The surface that the binder covered on this DUF1307 domain-containing protein from Erysipelotrichaceae was part sheet and part helix. The strands offered aliphatic side chains mixed with polar ones, and a neighbouring helix presented a pair of aromatic rings. Every structure and change in binding described here came from computation, and none from experiment.

The target sequence was: MKKLLAGALIALTLCGCGSKAVETKTATCTNTTKQNGLTMDITTKYDYQDKTVVKQTQDAVITAKDKENYDFAKKYMESANMKDSTKDMKGVTYELKYDEEKLQVSEIMSIDFTKISADDYNTVTNGQANIDGKRFKIDLDKTINGMKASGFKCEL

The starting design, a 64-residue minibinder, was: VFFVFWQRFRFYLAVAALEYKKNGEEGFPEFLRKIRKKFPESSDFSKEEVEKKLKQLYEFLKKQ

Backbone model:
């Protein structure tokens, strides 16, 4: 009885160890861009396991200097949003939020790379990702290096 | 990285919309030329994708 339970425990440990032992960590990248009375603050978070990104959450906050700029920027952002194109995509969430007091439009998107299809990822990247169908892996180091090269400040 | 570049491009499209509202159609081609320079071929967006998005912006502006 105890010898069989010890053998089953060892087998359970081996079977579950890889998936349960893998820690999820988060890298955060930020950038601020200001142009013609609009300011955009981007915060992007990368959840990763080992060297693979498993989720990305991106919050882009556009602040207008006055109400007129805010109202027009909001109207444009509403006209060119991704709500309908992403609503049926597995692992994708999309939200457009407004703060009338702060004059802010926030575009918030998350991608769960364990759920999103390669086709859907190619769609949300406007074809630029061009990921081969069933082999879908996002490398952490390449991602962070690409973000830094694009002027983002990243903390792991 | 590709998704974050899309949001940065959308920011510049919002800037372009404000520029058109302020200065109208007369100066807009030059402003669009400046925006294209911020997204060279080495970015995640091709010139073809940039032109497509600019066409969509122009269609939006025509309705205003």
């Amino acid at each position: 009885m105890k010898k069989l339970l010890a053998g089953a425990l060892i087998a359970l440990t081996l079977c579950g160890c890889g998936s349960k032992a893998v820690e999820t960590k988060t890298a955060t990248c930020t950038n601020t861009t200001k142009q013609n009375g609009l300011t955009m603050d981007i915060t992007t978070k990368y959840d990763y396991q080992d060297k693979t990104v498993v989720k990305q959450t991106q919050d882009a906050v556009i602040t207008a200097k006055d109400k007129e700029n805010y109202d027009f920027a909001k109207k444009y952002m509403e006209s060119a949003n991704m709500k309908d194109s992403t609503k049926d995509m597995k692992g994708v969430t999309y939200e457009l939020k407004y703060d009338e007091e702060k004059l802010q439009v926030s575009e918030i998107m998350s991608i769960d790379f364990t759920k999103i299809s390669a086709d859907d990822y190619n769609t949300v990247t406007n074809g630029q990702a061009n990921i081969d169908g069933k082999r879908f892996k996002i490398d952490l180091d390449k991602t962070i290096n690409g973000m830094k090269a694009s002027g983002f400040k990243c903390e792991l | 990285v590709f998704f974050v570049f899309w949001q940065r491009f959308r920011f510049y499209l919002a800037v372009a919309a404000l520029e058109y509202k302020k200065n109208g159609e007369e100066g807009f081609p030059e402003f669009l030329r400046k925006i294209r320079k911020k997204f060279p071929e080495s970015s995640d967006f091709s010139k073809e994708e940039v032109e497509k998005k600019l066409k969509q912006l122009y269609e939006f502006l025509k309705k205003q």

The binder's first helix made most of the contacts, while its fourth lay against the target's Phe72 and Tyr76. Each step altered the best design so far, called the template, and was compared with it.

Lys38Tyr, in the binder's second helix, decreased predicted affinity. The lysine had only grazed the target's Gln35, and the tyrosine rested against it. Elsewhere, however, binder Phe5 left target Ser150, and binder Gln7 lost its hydrogen bond to the backbone of target Glu107. The new contact apparently did not make up for these losses, and the starting design remained the template.

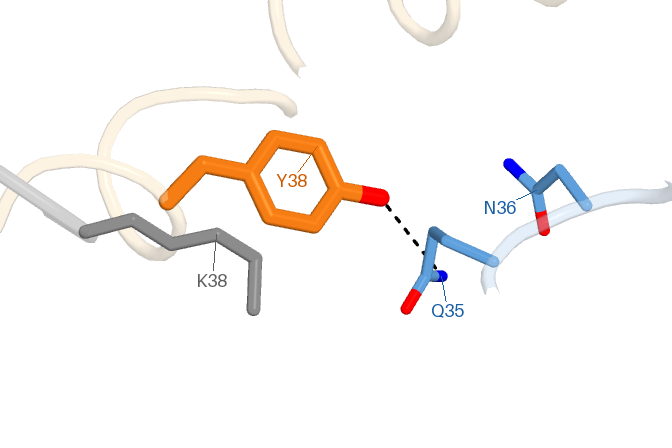
Lys38Tyr beside the target's Gln35 and Asn36, with the old side chain gray, the new one orange and target residues blue, as in all the close-ups. The close-ups each come from a single predicted structure, whose polar contacts are dashed; only those that persist from model to model count as bonds in the text.

Gln7Tyr + Arg10Ile + Phe11Val, all in the first helix, was predicted to be severely damaging. Gln7 had hydrogen-bonded to the target's Gln58 and Glu107, Arg10 had formed a salt bridge with Glu107, and Phe11 had covered a patch including Leu38, Met40 and Ile62. The variant could not be placed reliably on the target. It had given up an amide, a charge and a large ring together, so no single loss could be blamed.

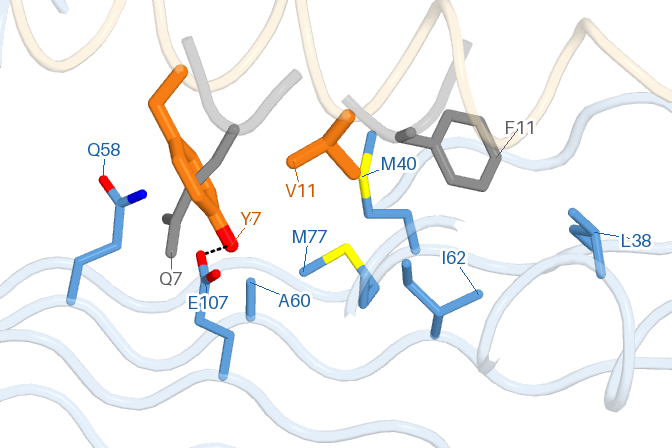
Gln7Tyr and Phe11Val among the target's Leu38, Met40, Gln58, Ile62 and Glu107.

Ala14Ser + Phe45Trp + Glu49Lys gave a much poorer predicted binder, with no dependable binding geometry. Ala14, in the first helix, had sat against the target's Tyr76, the loop residue Phe45 had brushed Gln128, and Glu49, in the fourth helix, had touched Asn126. A hydroxyl may have been unwelcome at a nonpolar contact, but the larger ring or the reversed charge could equally have been responsible.

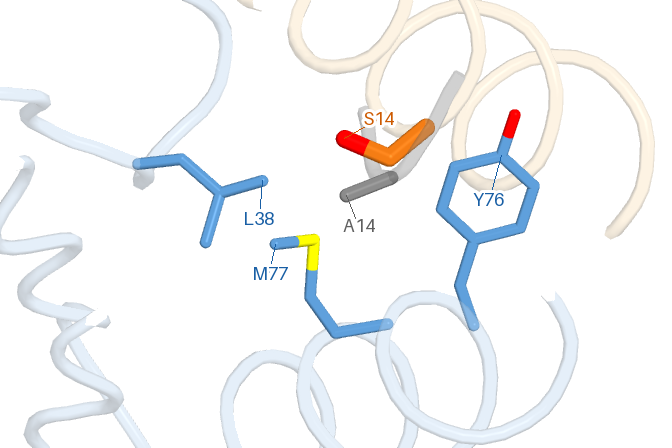
Ala14Ser near the target's Leu38, Tyr76 and Met77.

Ala14Trp alone also underperformed badly in silico, and the model found no convincing complex. The alanine had met the target's Tyr76 with just a methyl group. The likeliest inference was that the helix approached too closely here to leave room for an indole.

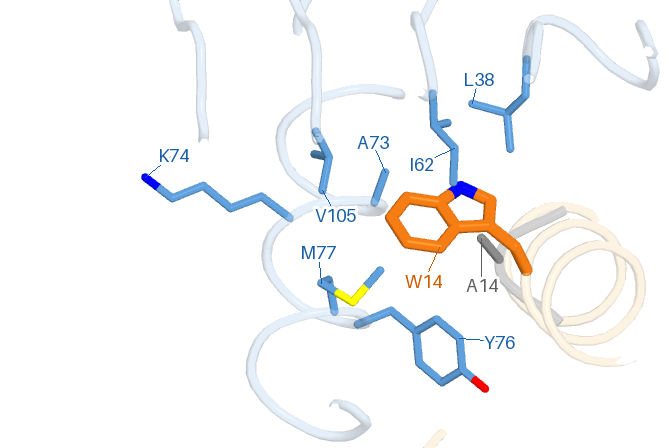
Ala14Trp amid the target's Leu38, Ile62, Ala73, Tyr76 and Met77.

Lys53Ala, in the fourth helix, was predicted to be tolerated, with essentially no change. The lysine's hydrogen bond to the target's Asn126 disappeared, alanine made no lasting contact, and binder Arg8 drew away from target Ile42. The bond seemed dispensable, as those made by flexible lysines often are. With nothing gained, the template was kept.

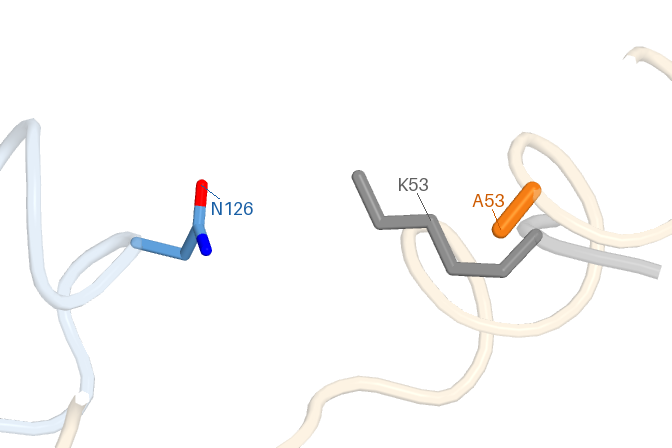
Lys53Ala opposite the target's Asn126.

With Phe5Tyr + Phe45Pro + Leu61His, predicted affinity fell steeply and the binder's placement became uncertain. Phe5, in the first helix, had touched the target's Ser150, and Leu61, in the fourth, had leaned on Phe72. Histidine made that hydrophobic contact more polar, and proline may have strained the loop, but their effects could not be separated from that of the tyrosine.

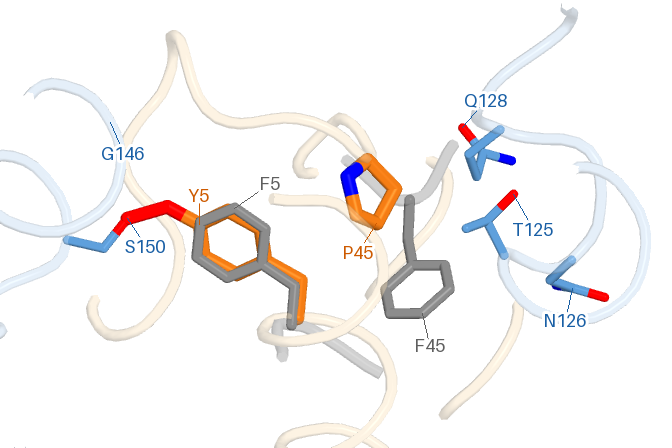
Phe5Tyr and Phe45Pro with the target's Asn126, Gln128, Gly146 and Ser150.

Arg10Met + Phe45Tyr + Phe60Asn was predicted to be highly damaging and yielded no trustworthy complex. Methionine could reproduce neither the salt bridge from Arg10 to the target's Glu107 nor its hydrogen bond to the backbone of Ala80. Asparagine was a small, polar replacement for Phe60, which had reached from the fourth helix across the target's Phe72, Lys75, Tyr76 and Ser79. Either loss might have sufficed, and the loop substitution was not tested separately.

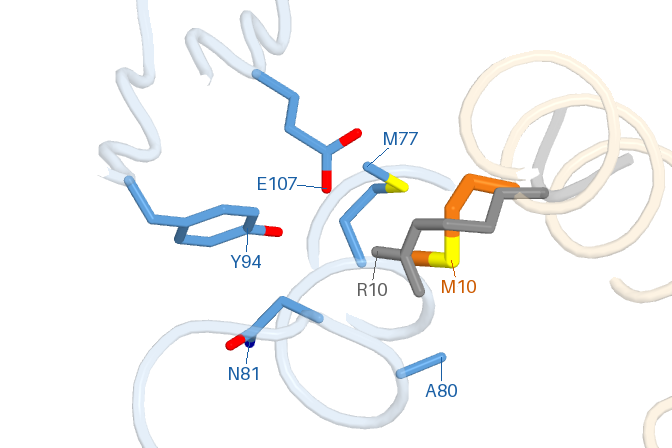
Arg10Met near the target's Met77, Ala80 and Glu107.

Phe60Tyr by itself made a far poorer predicted binder, again without a well-defined position on the target. Only a hydroxyl had been added, which suggested that the niche beside the target's Phe72 and Tyr76 fitted phenylalanine closely, with little allowance for extra length or polarity.

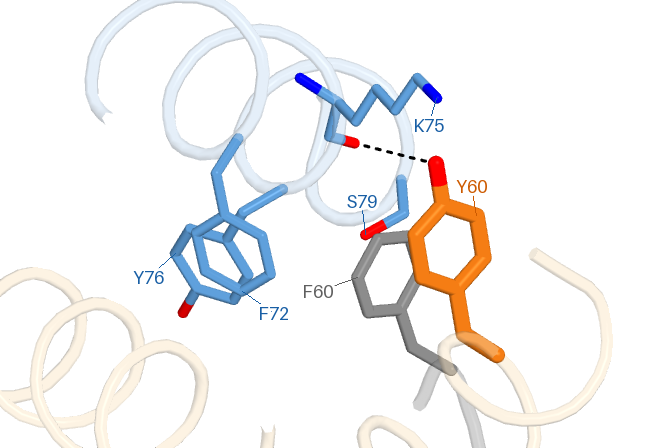
Phe60Tyr against the target's Phe72, Lys75, Tyr76 and Ser79.

Leu13Glu, in the first helix, underperformed the template in silico. Like the leucine, the glutamate lay against the target's Tyr76, and it added a hydrogen bond to that residue. Meanwhile the binder's Val1, Phe2 and Val4 lost contact with the target's Thr143, Ala129 and Gln58, respectively. The new bond may not have repaid the cost of stripping water from a carboxylate and loosening the end of the helix.

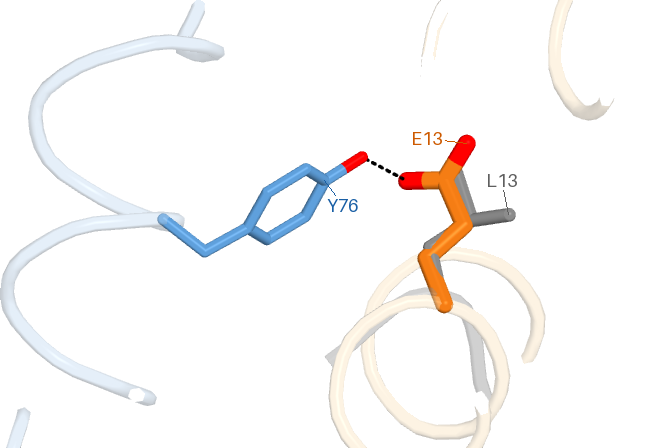
Leu13Glu beside the target's Tyr76.

Leu57His, in the fourth helix, sharply decreased predicted affinity and left the mode of binding unresolved. Leu57 had been another of the nonpolar side chains gathered around the target's Tyr76. A flat, polar imidazole was presumably a poor match for the space that the branched leucine had filled.

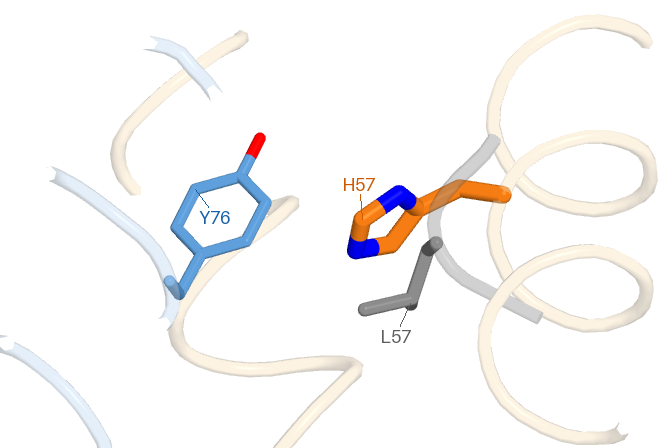
Leu57His next to the target's Tyr76.

Gln7Tyr + Phe45Leu + Leu57Phe fell far short of the template in silico, and no credible complex emerged. Rings replaced both the amide that had bonded to the target's Gln58 and Glu107 and the leucine against Tyr76, while the loop side chain near Gln128 shrank. Both variants containing Tyr7 had now fared badly, although neither isolated its effect.

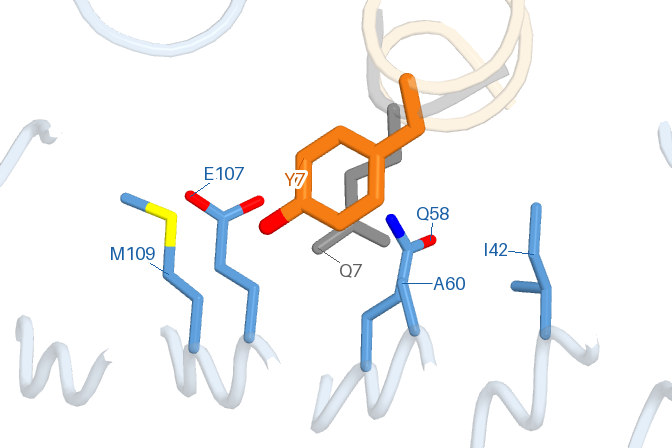
Gln7Tyr among the target's Ile42, Gln58, Ala60, Glu107 and Met109.

Arg10Lys + Asp44Tyr + Glu48Lys was predicted to be advantageous. Unlike isoleucine or methionine, Lys10 could keep the salt bridge to the target's Glu107 and the hydrogen bond to the backbone of Ala80, and it lay against both Met77 and Ala80. In the third helix, Tyr44 merely skimmed the target's Gln128 and Ser150, giving up the backbone hydrogen bond that Asp44 had made to Gln128. Position 48, in the fourth helix, had no lasting contact before or after.

Elsewhere, binder Lys22 gained a hydrogen bond to target Asn69, while Val1 left target Met147 and Gln7 lost its bond to the backbone of Glu107. These mixed changes did not identify the source of the gain, and all three substitutions passed into the new template.

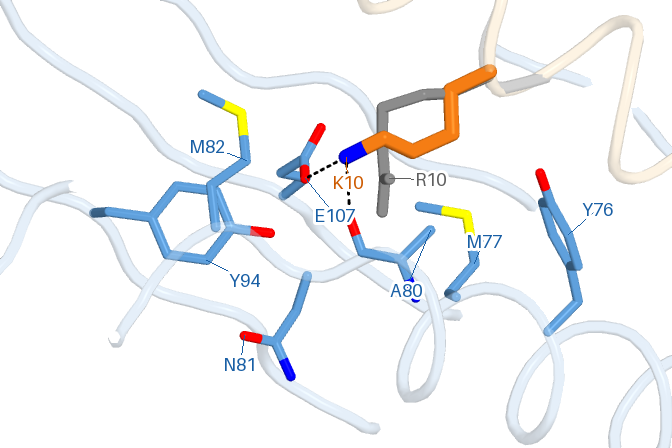
Arg10Lys among the target's Tyr76, Met77, Ala80 and Glu107.

Leu57Phe, made alone on this template, was predicted to be very damaging. The phenylalanine still touched the target's Tyr76, but binder Lys10 lost its packing against Met77 and Ala80 and its hydrogen bond to the Ala80 backbone. The ring may have wedged the partners apart. Together with the histidine result, this suggested that position 57 needed the shape of leucine as well as its hydrophobicity.

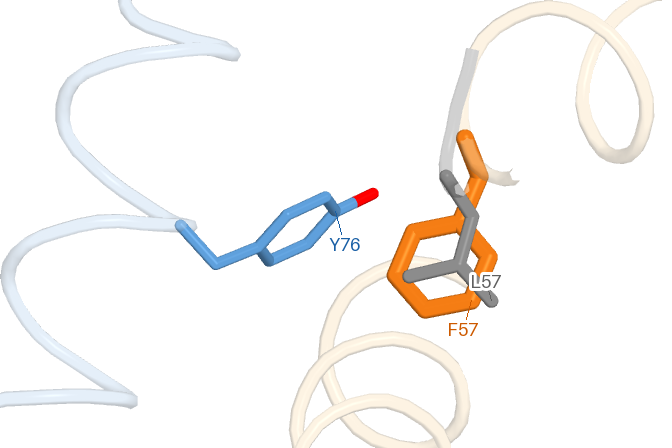
Leu57Phe beside the target's Tyr76.

Predicted affinity decreased greatly with Leu18Phe, and the binder could no longer be positioned with confidence. Leu18, in the first helix, had fitted among the target's Leu38, Asn69 and Phe72, where strand met helix. A wider, more rigid side chain probably overfilled that junction.

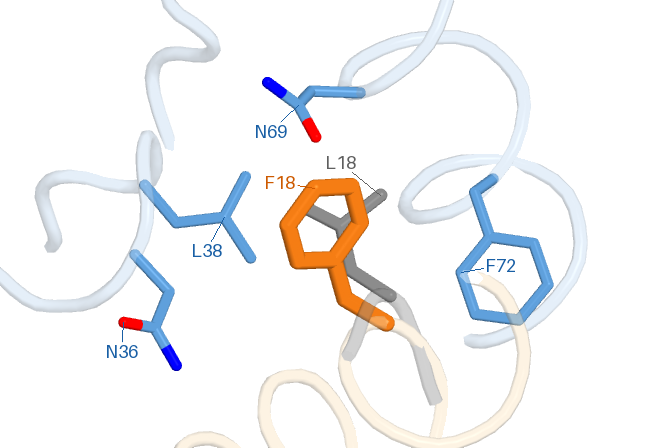
Leu18Phe among the target's Asn36, Leu38, Asn69 and Phe72.

Phe11Met produced a much poorer predicted binder whose orientation was unclear. In the template, the ring had spanned the target's Thr33, Leu38, Thr39, Met40 and Ile62. Methionine was hydrophobic too, but like the valine tried earlier it lacked the broad, flat face that this patch of sheet appeared to need.

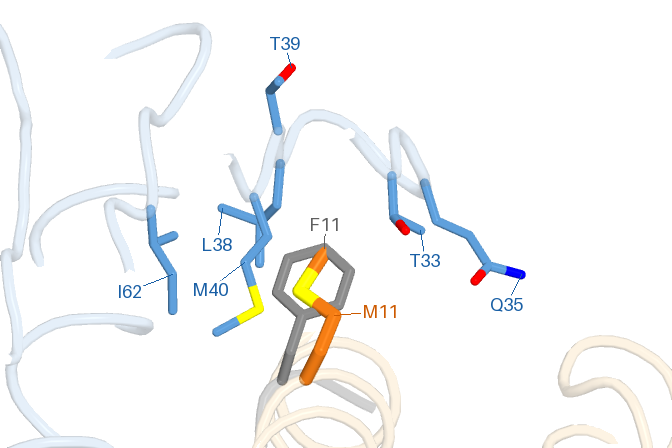
Phe11Met over the target's Thr33, Gln35, Leu38, Thr39, Met40 and Ile62.

Phe60Met underperformed by a wide margin in silico, with no reliable structure for the complex. A flexible chain replaced the ring that had lain against the target's Phe72, Lys75, Tyr76 and Ser79. Since tyrosine had also fared badly, neither hydrophobicity nor aromaticity seemed to be enough by itself here.

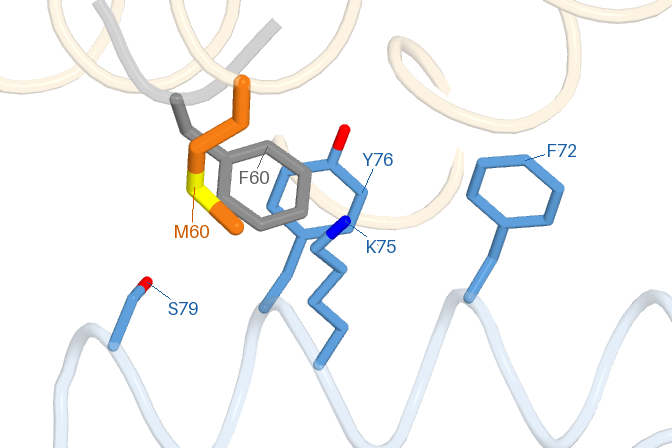
Phe60Met against the target's Phe72, Lys75, Tyr76 and Ser79.

Phe45Leu increased predicted affinity. In this template the loop phenylalanine had made no persistent contact, and the leucine only grazed the target's Gln128, so the benefit was probably indirect. Binder Tyr44 gained a backbone hydrogen bond to Gln128, Gln7 reached target Ala60, and Tyr12 met target Gln35, although Val1 and Phe2 shed some contacts. The smaller side chain may have let the loop settle more favourably.

Leu45 was carried into the template. Its earlier appearance with Tyr7 and Phe57, on the starting design, showed how a useful substitution could be hidden in a poor combination.

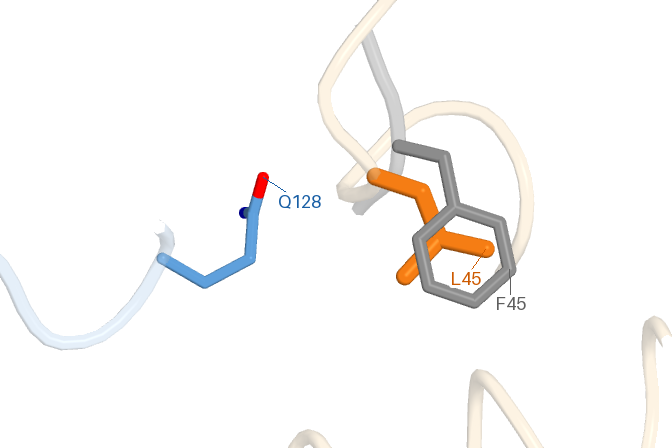
Phe45Leu near the target's Gln128.

Phe2Leu + Tyr12Leu + Glu41Gln was predicted to be strongly damaging. In the first helix, Leu2 touched the target's Thr125, Gln128 and Ala129, where the phenylalanine had met only Gln128, but Leu12 kept little of the tyrosine's contact with Gln35. In the third helix, Gln41 lost the glutamate's faint contact with target Ser150.

Binder Val1 and Arg8 gained packing, whereas Phe11 left target Gln35, Ala17 left target Tyr76, and Tyr44 lost its backbone bond to Gln128. The contacts did not readily explain so large a decline, and the variant was dropped.

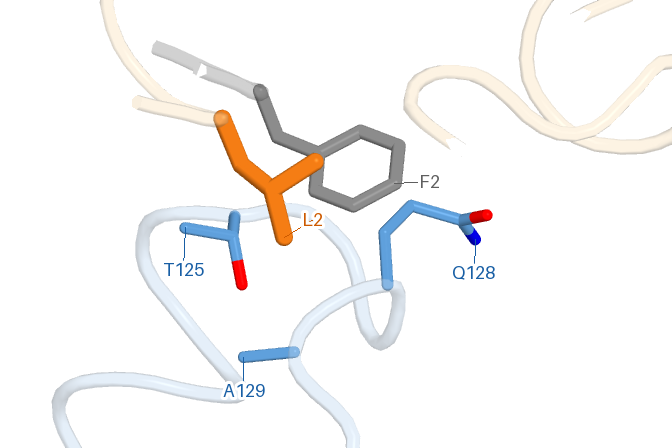
Phe2Leu beside the target's Thr125, Gln128 and Ala129.

The best design overall therefore carried Arg10Lys + Asp44Tyr + Phe45Leu + Glu48Lys. It was a far better predicted binder than the starting design, and its interface was modelled with confidence.

Its sequence was: VFFVFWQRFKFYLAVAALEYKKNGEEGFPEFLRKIRKKFPESSYLSKKEVEKKLKQLYEFLKKQ

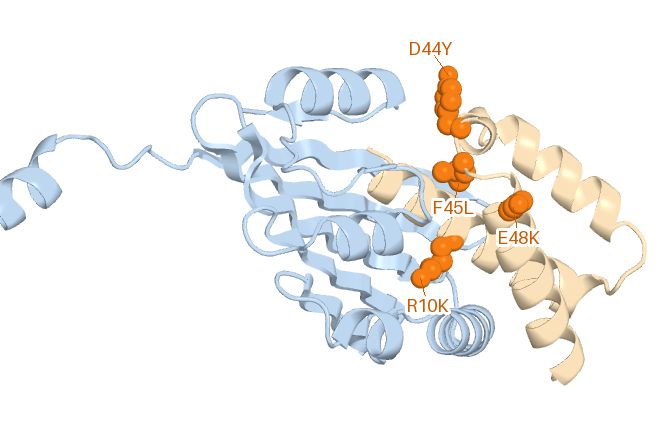
The whole final complex, with the target pale blue, the binder pale orange and the side chains that differ from the start as orange spheres.

For this target, the predictions favoured a closely fitted hydrophobic core: binder Phe11 over the sheet around the target's Leu38, Met40 and Ile62, Leu18 between strand and helix, and Phe60 against Phe72 and Tyr76. Around Tyr76 they also favoured a small side chain at binder position 14 and leucines at 13 and 57. The best design met the target's Glu107 with an amide at position 7 and a positive charge at 10, although neither position was varied alone. At the margins, leucine was preferred to phenylalanine at 45, and the hydrogen bond from Lys53 was expendable.

The predictions argued against new rings at binder positions 14, 18 and 57, against methionine in place of either core phenylalanine, and against added polar groups beside the target's Tyr76. They gave no reason to accept one new contact at the expense of the fit elsewhere.